Tuning a nanobody against a DUF2283 domain-containing protein

The chemical problem at this site was that greasy patches and charges of both signs sat close together. The target, a bacterial DUF2283 domain-containing protein, offered a loop with leucine, proline and glutamate, followed by a helix bearing another glutamate and several arginines. A binder had to cover the nonpolar parts while finding partners for the charges it buried. All structures and binding outcomes here were computed, and none was measured.

Target sequence: METIRATIEWTPEIDRFVLWNDDLAGRAFVPEPFGDVTDNLLLELDEHEQETGRIVGVELAILEFDRWDDLPKLDLLWQLPGQEPLPLDELLRREQRRLRQQVARAASPA

Starting nanobody: EVQLVESGGGVVQPGGSLRLSCVASRITISKITMAWYRQTPGNQRDWLATILKDDFLAYADSVKGRFTVSRDNAKNTVYLQMNSLRPEDTALYYCRDSTGEYWGQGTLVTVSS

A model of the two together, with the target as the first chain:
């Protein structure tokens, strides 16, 4: 199982969450839906616009995502800076919990 | 609530060995990824080693070949076997479950002549 370096880009206003494969930063890609139209694998393209089979990233509406059975089973471990490498499903579940708590805390005036 | 309790820390000379234990309650470790971290004062916790639910293993470069992670599902316990210990391995050692933000209290390892 391959370990890749990863970063998160989250746009809270529209709940667009992207988990980037930083080992493939800057590579051309095309979105491939899994489940709903908001949920995409980002598939690497070569110089001839052909799919290479590598994953540039994963995009989804993280706060509301609940179709865990539709999540692609990738043979990859995703390592955020300074953290343990995790399978995609474990990483996304942990980030969903964290971000839901963050949003709930921000909605509760002190 | 999930509880993780580390033990097995102590004082050893350089080149020595220790085995740390992490006993978990209210979470089944065979179904999740478990990891070991360490921390020195004033610094962030550094990832060391990971054991996946399928027993796949990953190690940080700084400990690869010297540390071995394993698990006993019947005892709900994760182990860190530390060999060829160095003074820079002196730290407070923590285990972590991957599905939540739960940390143990830590166990202190001091490598000193």
């Amino acid at each position: 199982m391959e370990t890749i370096r990863a970063t998160i880009e989250w746009t809270p206003e529209i709940d667009r969450f992207v988990l980037w494969n930083d080992d493939l930063a800057g590579r051309a890609f095309v979105p491939e839906p899994f489940g709903d139209v908001t949920d995409n694998l980002l598939l690497e393209l070569d110089e001839h616009e052909q799919e290479t089979g590598r994953i540039v990233g994963v995009e989804l509406a993280i706060l509301e995502f609940d179709r865990w059975d539709d999540l692609p089973k990738l043979d990859l471990l995703w390592q955020l800076p300074g953290q343990e490498p995790l399978p995609l499903d474990e990483l996304l579940r942990r980030e969903q919990r964290r971000l839901r708590q963050q949003v709930a805390r921000a909605a509760s005036p002190a | 609530e999930v509880q993780l309790v580390e033990s097995g820390g102590g004082v050893v000379q350089p080149g020595g060995s220790l085995r740390l234990s992490c006993v978990a309650s209210r979470i089944t470790i065979s179904k999740i990824t478990m990891a070991w971290y360490r921390q020195t004062p004033g610094n962030q916790r550094d990832w060391l080693a990971t054991i996946l639910k399928d027993d796949f293993l990953a190690y940080a470069d700084s400990v690869k070949g010297r540390f071995t992670v394993s698990r006993d599902n019947a005892k709900n316990t994760v182990y860190l076997q530390m060999n060829s210990l160095r003074p820079e391995d002196t730290a407070l050692y923590y285990c972590r479950d991957s599905t939540g933000e739960y940390w143990g209290q830590g166990t202190l390892v001091t490598v000193s002549s």

I number each chain sequentially, without an antibody numbering scheme. In the starting model, the binder's Ala35, Tyr37, Trp47 and Arg96 gathered around the target's Glu84. Its CDR2 lay over the target's Met1, Leu77 and Pro87, while CDR1 and CDR3 met the helix. Each mutant was made from, and compared with, the best design so far, which I call the parent.

Against the target, asparagine in place of Thr33 in CDR1 made for a worse predicted binder. The threonine had rested against the target's Leu86 and hydrogen bonded to its Glu90, whereas the mutant could not be placed reliably. Asparagine can hydrogen bond too, but it lacks threonine's branched shape and methyl group, which may have suited this half-greasy spot.

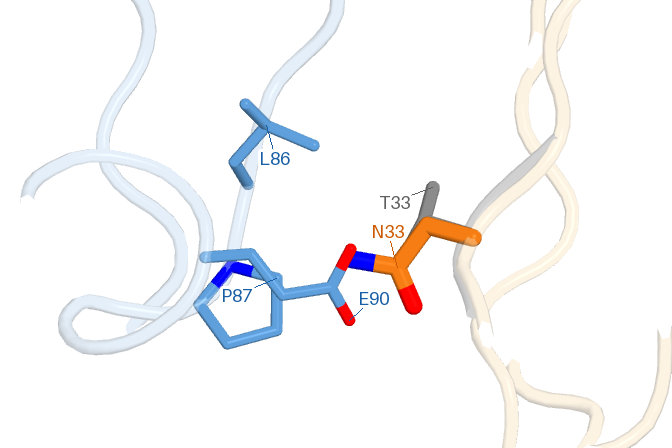
Asparagine in place of Thr33, overlaid on the parent's pose near target Leu86, Pro87 and Glu90, with the old side chain gray, the new one orange and the target blue. Dashes in these pictures mark polar contacts in a single prediction; a bond that most other predictions lack is treated as absent in the text.

The binder with isoleucine in place of Thr50 in CDR2, plus leucine for Arg96, threonine for Ser98 and arginine for Thr99 in CDR3, was expected to bind less avidly than the parent. No dependable pose emerged. Leucine could not reproduce Arg96's salt bridge to the target's Glu84, and Arg99 put a positive charge where the binder met the target's Arg97. Either could have hurt.

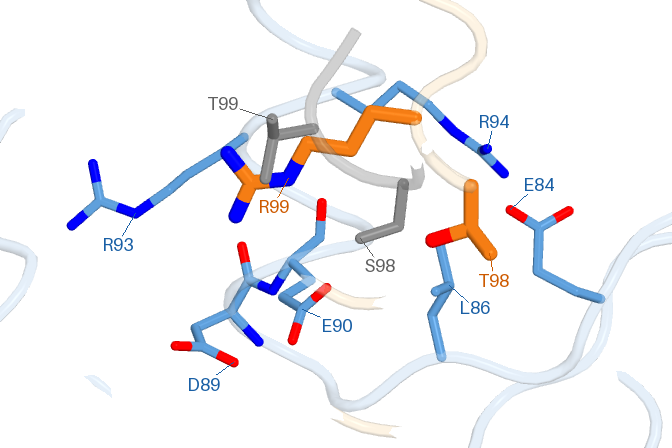
Arginine for Thr99 and threonine for Ser98, overlaid on the parent's pose near target Glu90, Arg93 and Arg94.

The CDR3 mutant with lysine in place of Arg96, leucine for Ser98 and arginine for Gly100 was predicted to bind less avidly than the parent. Its placement was uncertain. Lysine kept the charge at 96, but leucine removed the hydroxyl that had bonded to the target's Glu90, and the new arginine occupied a position bordering the target's Arg94.

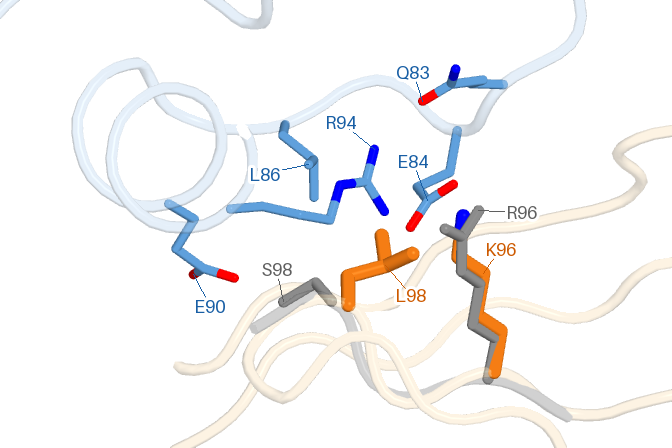
Leucine for Ser98 and lysine for Arg96, overlaid on the parent's pose near target Glu84, Glu90 and Arg94.

Arginine in place of Thr33, methionine for Leu52 in CDR2 and glutamate for Arg96 made for a worse binder in the prediction. Arg96 had sat close to the target's like-charged Arg94, so reversing its charge might seem attractive, but that would also turn the salt bridge with the target's Glu84 into a repulsion. Without a trustworthy pose, this remained only a possible cause.

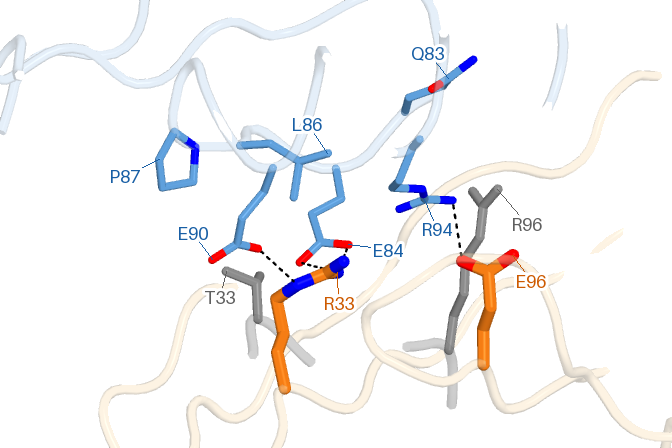
Arginine for Thr33 and glutamate for Arg96, with target Glu84, Leu86, Glu90 and Arg94.

The binder with aspartate in place of Glu101 in CDR3 was predicted to bind far more avidly than the parent. Glutamate had only grazed the target's Arg98, while the shorter aspartate lay against its Arg94. The binder's Ser98 also switched its hydrogen bond from the target's Glu90 to Glu84, and Thr33 lost its backbone bond to Glu90. Since the charge was unchanged, I infer that the shorter side chain let CDR3 settle better. This mutant became the parent.

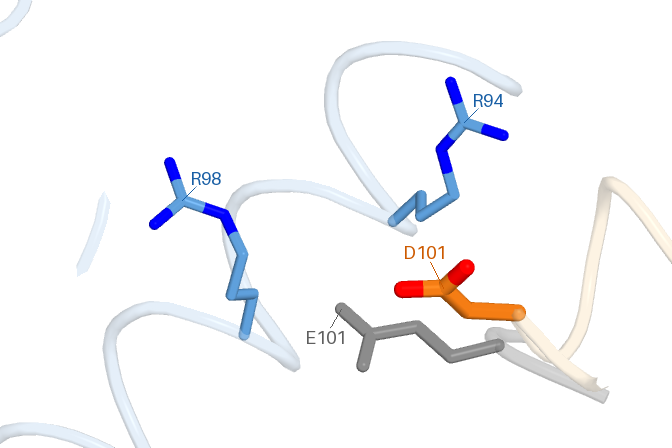
Aspartate in place of Glu101, with target Arg94 and Arg98.

The mutant with phenylalanine in place of Ala35, at the end of CDR1, was expected to bind far less avidly than the parent. Alanine's methyl had sat directly against the target's Glu84, and with the ring there the model found no convincing arrangement. There was probably too little room.

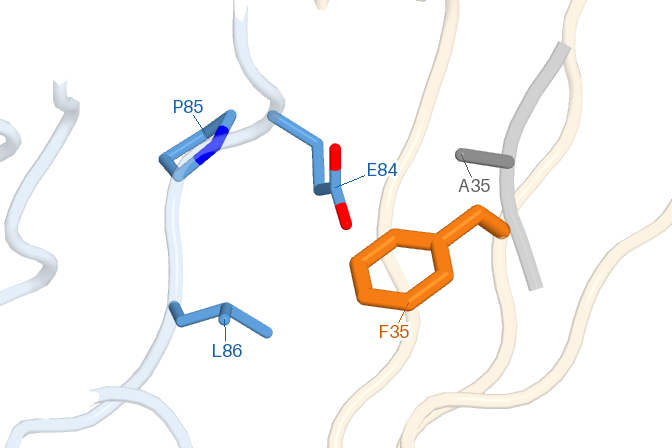
Phenylalanine in place of Ala35, with target Glu84, Pro85 and Leu86.

Phenylalanine in place of Leu52, serine for Lys53, serine for Thr99 and glutamate for Asp101 made for a far worse predicted binder, with no reliable pose. In the parent, Leu52 had covered the target's Leu77 and Pro87, and Lys53 had leaned on its Glu90. Going back to glutamate at 101 undid the earlier gain and plausibly contributed, though the CDR2 changes may have added to the cost.

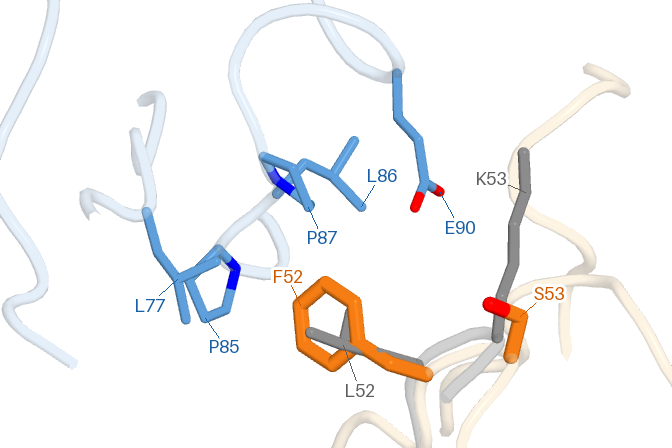
Phenylalanine for Leu52 and serine for Lys53, overlaid on the parent's pose near target Leu77, Pro87 and Glu90.

The binder with isoleucine in place of Phe56 in CDR2 was expected to bind about as avidly as the parent. The ring had touched the target's Met1 and Leu77, whereas isoleucine only brushed Met1, and the binder's Leu52 lost contact with the target's Pro87. Those contacts apparently mattered little here. The parent was kept.

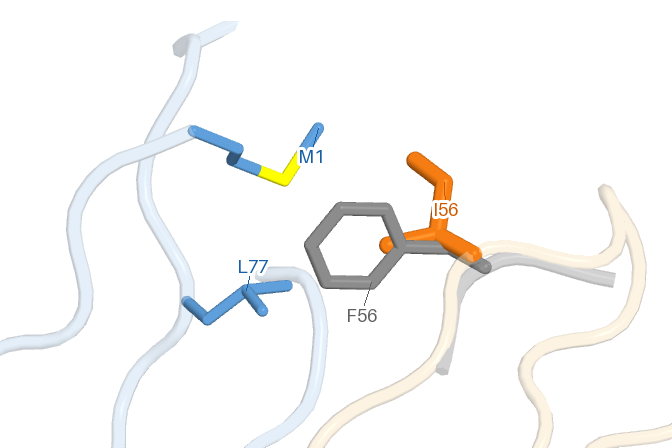
Isoleucine in place of Phe56, with target Met1 and Leu77.

The mutant with asparagine in place of Thr28 in CDR1, tyrosine for Phe56, valine for Thr99 and aspartate for Gly100 was predicted to bind more avidly than the parent. Tyr56 kept the ring's contacts and added a hydrogen bond to the backbone of the target's Met1. Val99 retained a backbone bond to the target's Arg97 and now nestled against its Glu90, to which the binder's Thr33 regained its backbone bond. Asp100 formed a salt bridge with Arg97, which glycine had scarcely reached. Position 28 made no lasting contact either way. The credit could not be divided, and all four changes passed into the new parent.

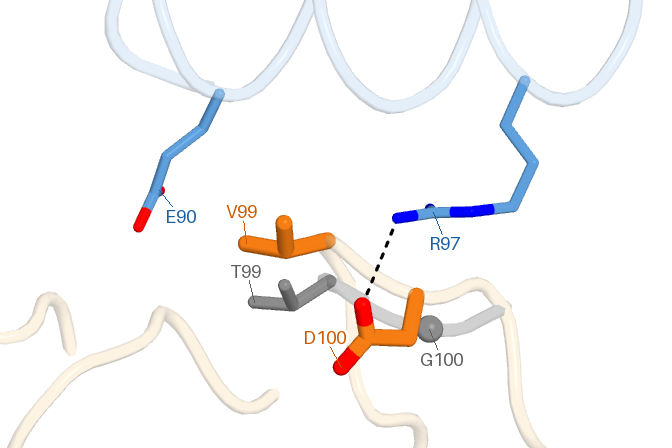
Valine for Thr99 and aspartate for Gly100, with target Glu90 and Arg97.

Aspartate in place of Thr50, glutamate for Lys53, phenylalanine for Tyr56 and glutamate for Arg96 made for a far worse binder in the model, which could not settle on a pose. The binder's positions 50 and 96 had both touched the target's Glu84, and 53 had been near its Asp89 and Glu90. Acid facing acid was a likely problem, and phenylalanine also gave up the hydroxyl that reached the target's Met1.

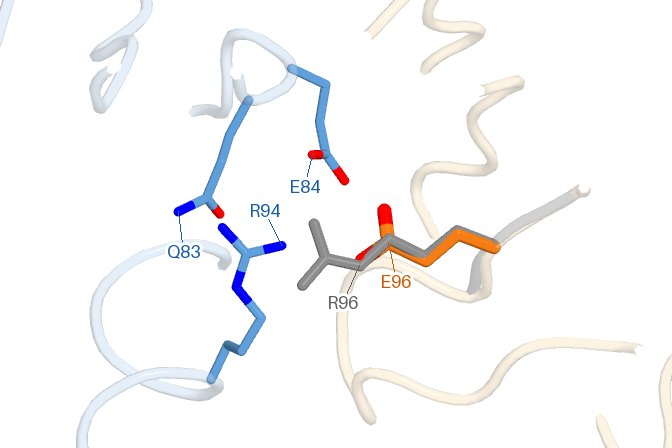
Glutamate in place of Arg96, overlaid on the parent's pose near target Gln83, Glu84 and Arg94.

The binder with tyrosine in place of Leu52, tyrosine for Arg96, glutamine for Ser98 and alanine for Val99 was predicted to bind far less avidly than the parent. Tyr52 spread along the target's loop and bonded to the backbone of Pro85, Gln98 bonded to the backbone of the target's Glu90, and Asp101 gained a salt bridge to the target's Arg98. However, the target's Glu84 lost its salt bridge from position 96, its hydrogen bond from 98 and its contact with the binder's Ala35. The binder's Thr33 left the target's Leu86, and Ala99 no longer touched Glu90. My reading is that the new contacts could not repay leaving Glu84 so poorly partnered.

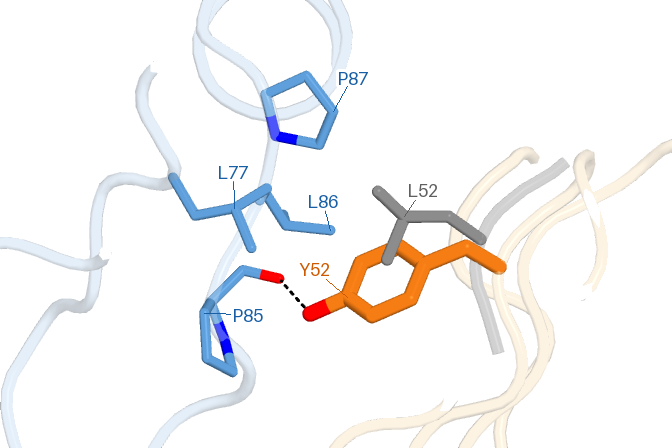
Tyrosine in place of Leu52, with target Leu77, Pro85, Leu86 and Pro87.

The mutant with arginine in place of Ile32 in CDR1, lysine for Thr50 and methionine for Leu52 was expected to bind far less avidly than the parent. The first two positions had been beside the target's Glu90 and Glu84, so positive charges looked complementary, yet no credible pose resulted. Crowding by the longer side chains was possible, but the contacts did not establish a cause.

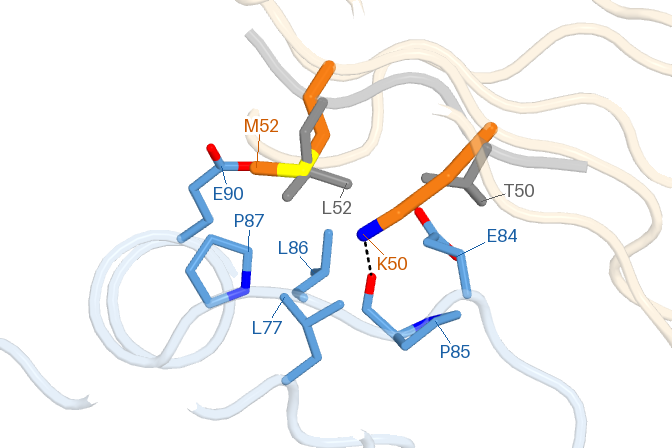
Lysine for Thr50 and methionine for Leu52, with target Leu77, Glu84 and Pro87.

Tyrosine in place of Ser98 alone made for a far worse predicted binder, again without a dependable pose. Serine had hydrogen bonded to the target's Glu84 and, through its backbone, to Arg94. Tyrosine also has a hydroxyl, but carries it at the end of a large ring that probably could not fit between the target's loop and helix.

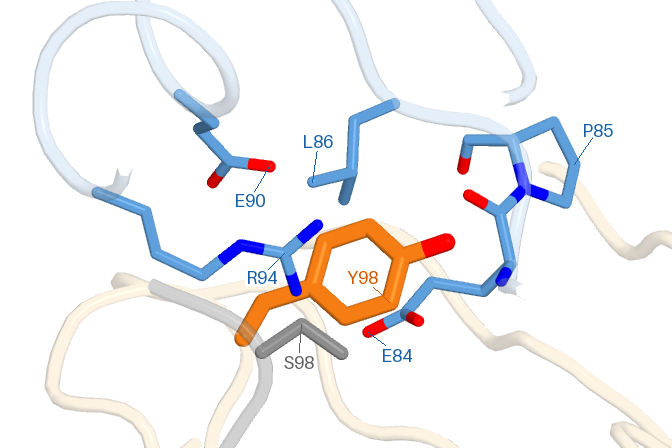
Tyrosine in place of Ser98, overlaid on the parent's pose near target Glu84, Leu86 and Arg94.

The binder with arginine in place of Thr33, asparagine for Lys53, tyrosine for Arg96 and tryptophan for Asp101 was expected to bind far less avidly than the parent. It could not be positioned with any certainty. It had given up the threonine on the target's Leu86, the arginine paired with Glu84 and the aspartate beside Arg94, so there were several plausible causes.

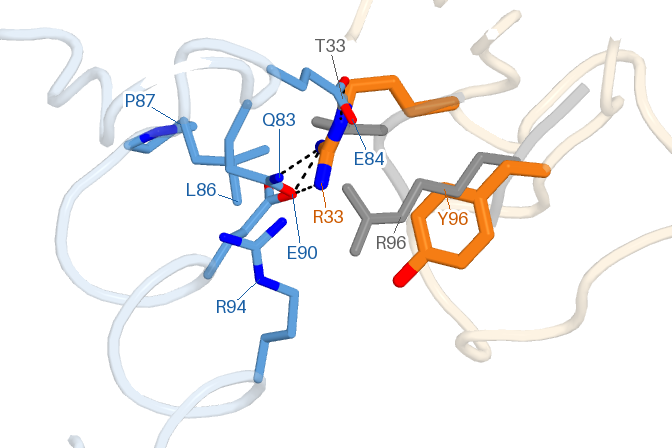
Arginine for Thr33 and tyrosine for Arg96, with target Glu84, Leu86, Glu90 and Arg94.

The mutant with glycine in place of Ser30 and serine for Ile32 in CDR1, plus leucine for Ala58 in CDR2, was predicted to bind more avidly than the parent. Alanine had hardly reached the target's Pro85, while leucine covered both Pro85 and Leu77. Neither new CDR1 residue held a contact. The binder's Lys53 moved onto the target's Glu90, while Thr33 lost its backbone bond to it, Thr50 left the target's Glu84 and Leu52 left its Leu77. Better nonpolar coverage by Leu58 was the most visible explanation, though it was never tested alone. All three changes were carried forward.

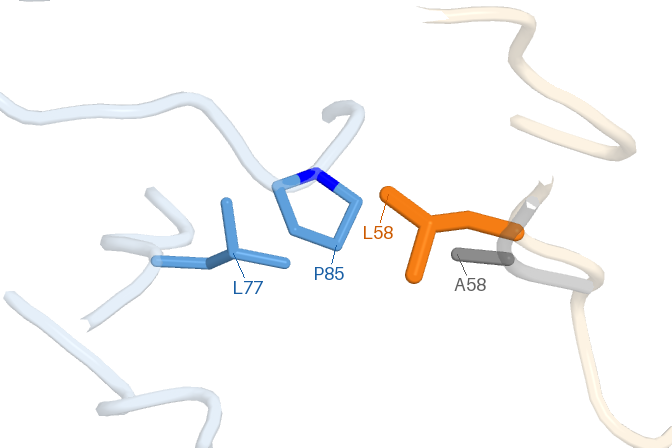
Leucine in place of Ala58, with target Leu77 and Pro85.

Valine in place of Tyr56, asparagine for Val99 and serine for Asp101 made for a far worse predicted binder. Val56 no longer reached the target's Met1, Asn99 traded the target's Glu90 for Arg97, and Ser101 lost touch with its Arg94. The binder's Leu52 regained the target's Leu77, but Arg96 lost its hydrogen bond to Gln83, and Ser98 came away from Glu84. Since isoleucine at 56 had been tolerated earlier, I suspect the CDR3 changes more.

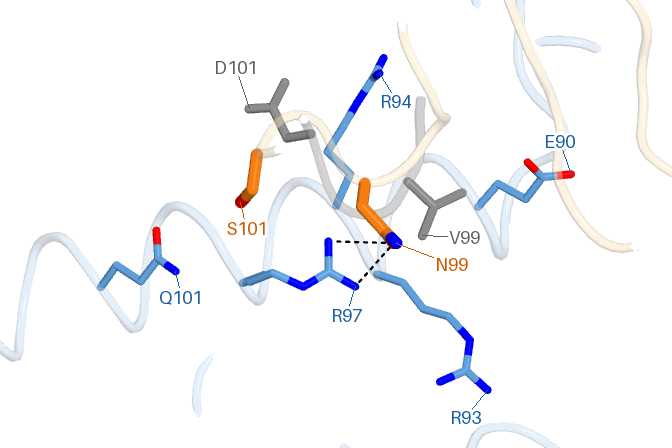
Asparagine for Val99 and serine for Asp101, with target Glu90, Arg94 and Arg97.

The best design overall was therefore the parent carrying Asn28, Gly30, Ser32, Tyr56, Leu58, Val99, Asp100 and Asp101. It had a confidently modelled interface and was predicted to bind far better than the start.

Final nanobody: EVQLVESGGGVVQPGGSLRLSCVASRINIGKSTMAWYRQTPGNQRDWLATILKDDYLLYADSVKGRFTVSRDNAKNTVYLQMNSLRPEDTALYYCRDSVDDYWGQGTLVTVSS

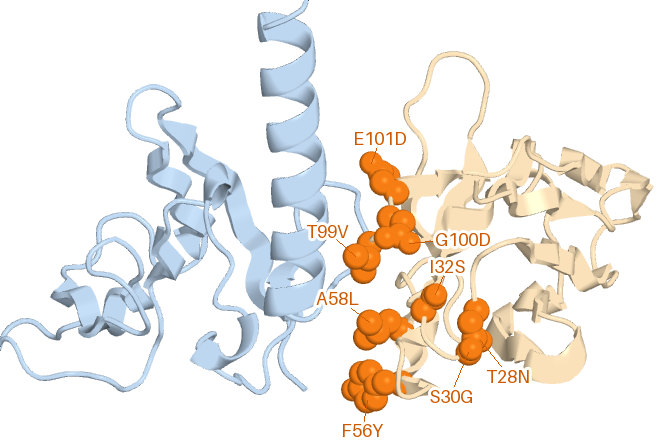
The final complex, with the target pale blue, the binder pale orange and the side chains that differ from the start as orange spheres.

The predictions favored a binder that enclosed the target's Glu84, with a small Ala35, hydrogen bonds from Tyr37 and Ser98, a salt bridge from Arg96 and Trp47 alongside. Every mutant that replaced Arg96 fared worse, although each carried other changes. Along the target's helix, they favored a compact, hydroxyl-bearing Thr33 and a nonpolar Val99 against Glu90, and short acids at 100 and 101 facing Arg97 and Arg94. Aspartate at 101 was the only gain isolated to one change. Over the target's Leu77, Pro85 and Pro87, they favored leucines at 52 and 58, while 56 seemed more forgiving. The predictions argued against large rings at 35 or 98 and asparagine at 33. Less directly, they argued against acids facing the target's glutamates and extra positive charges in CDR3 beside its arginines.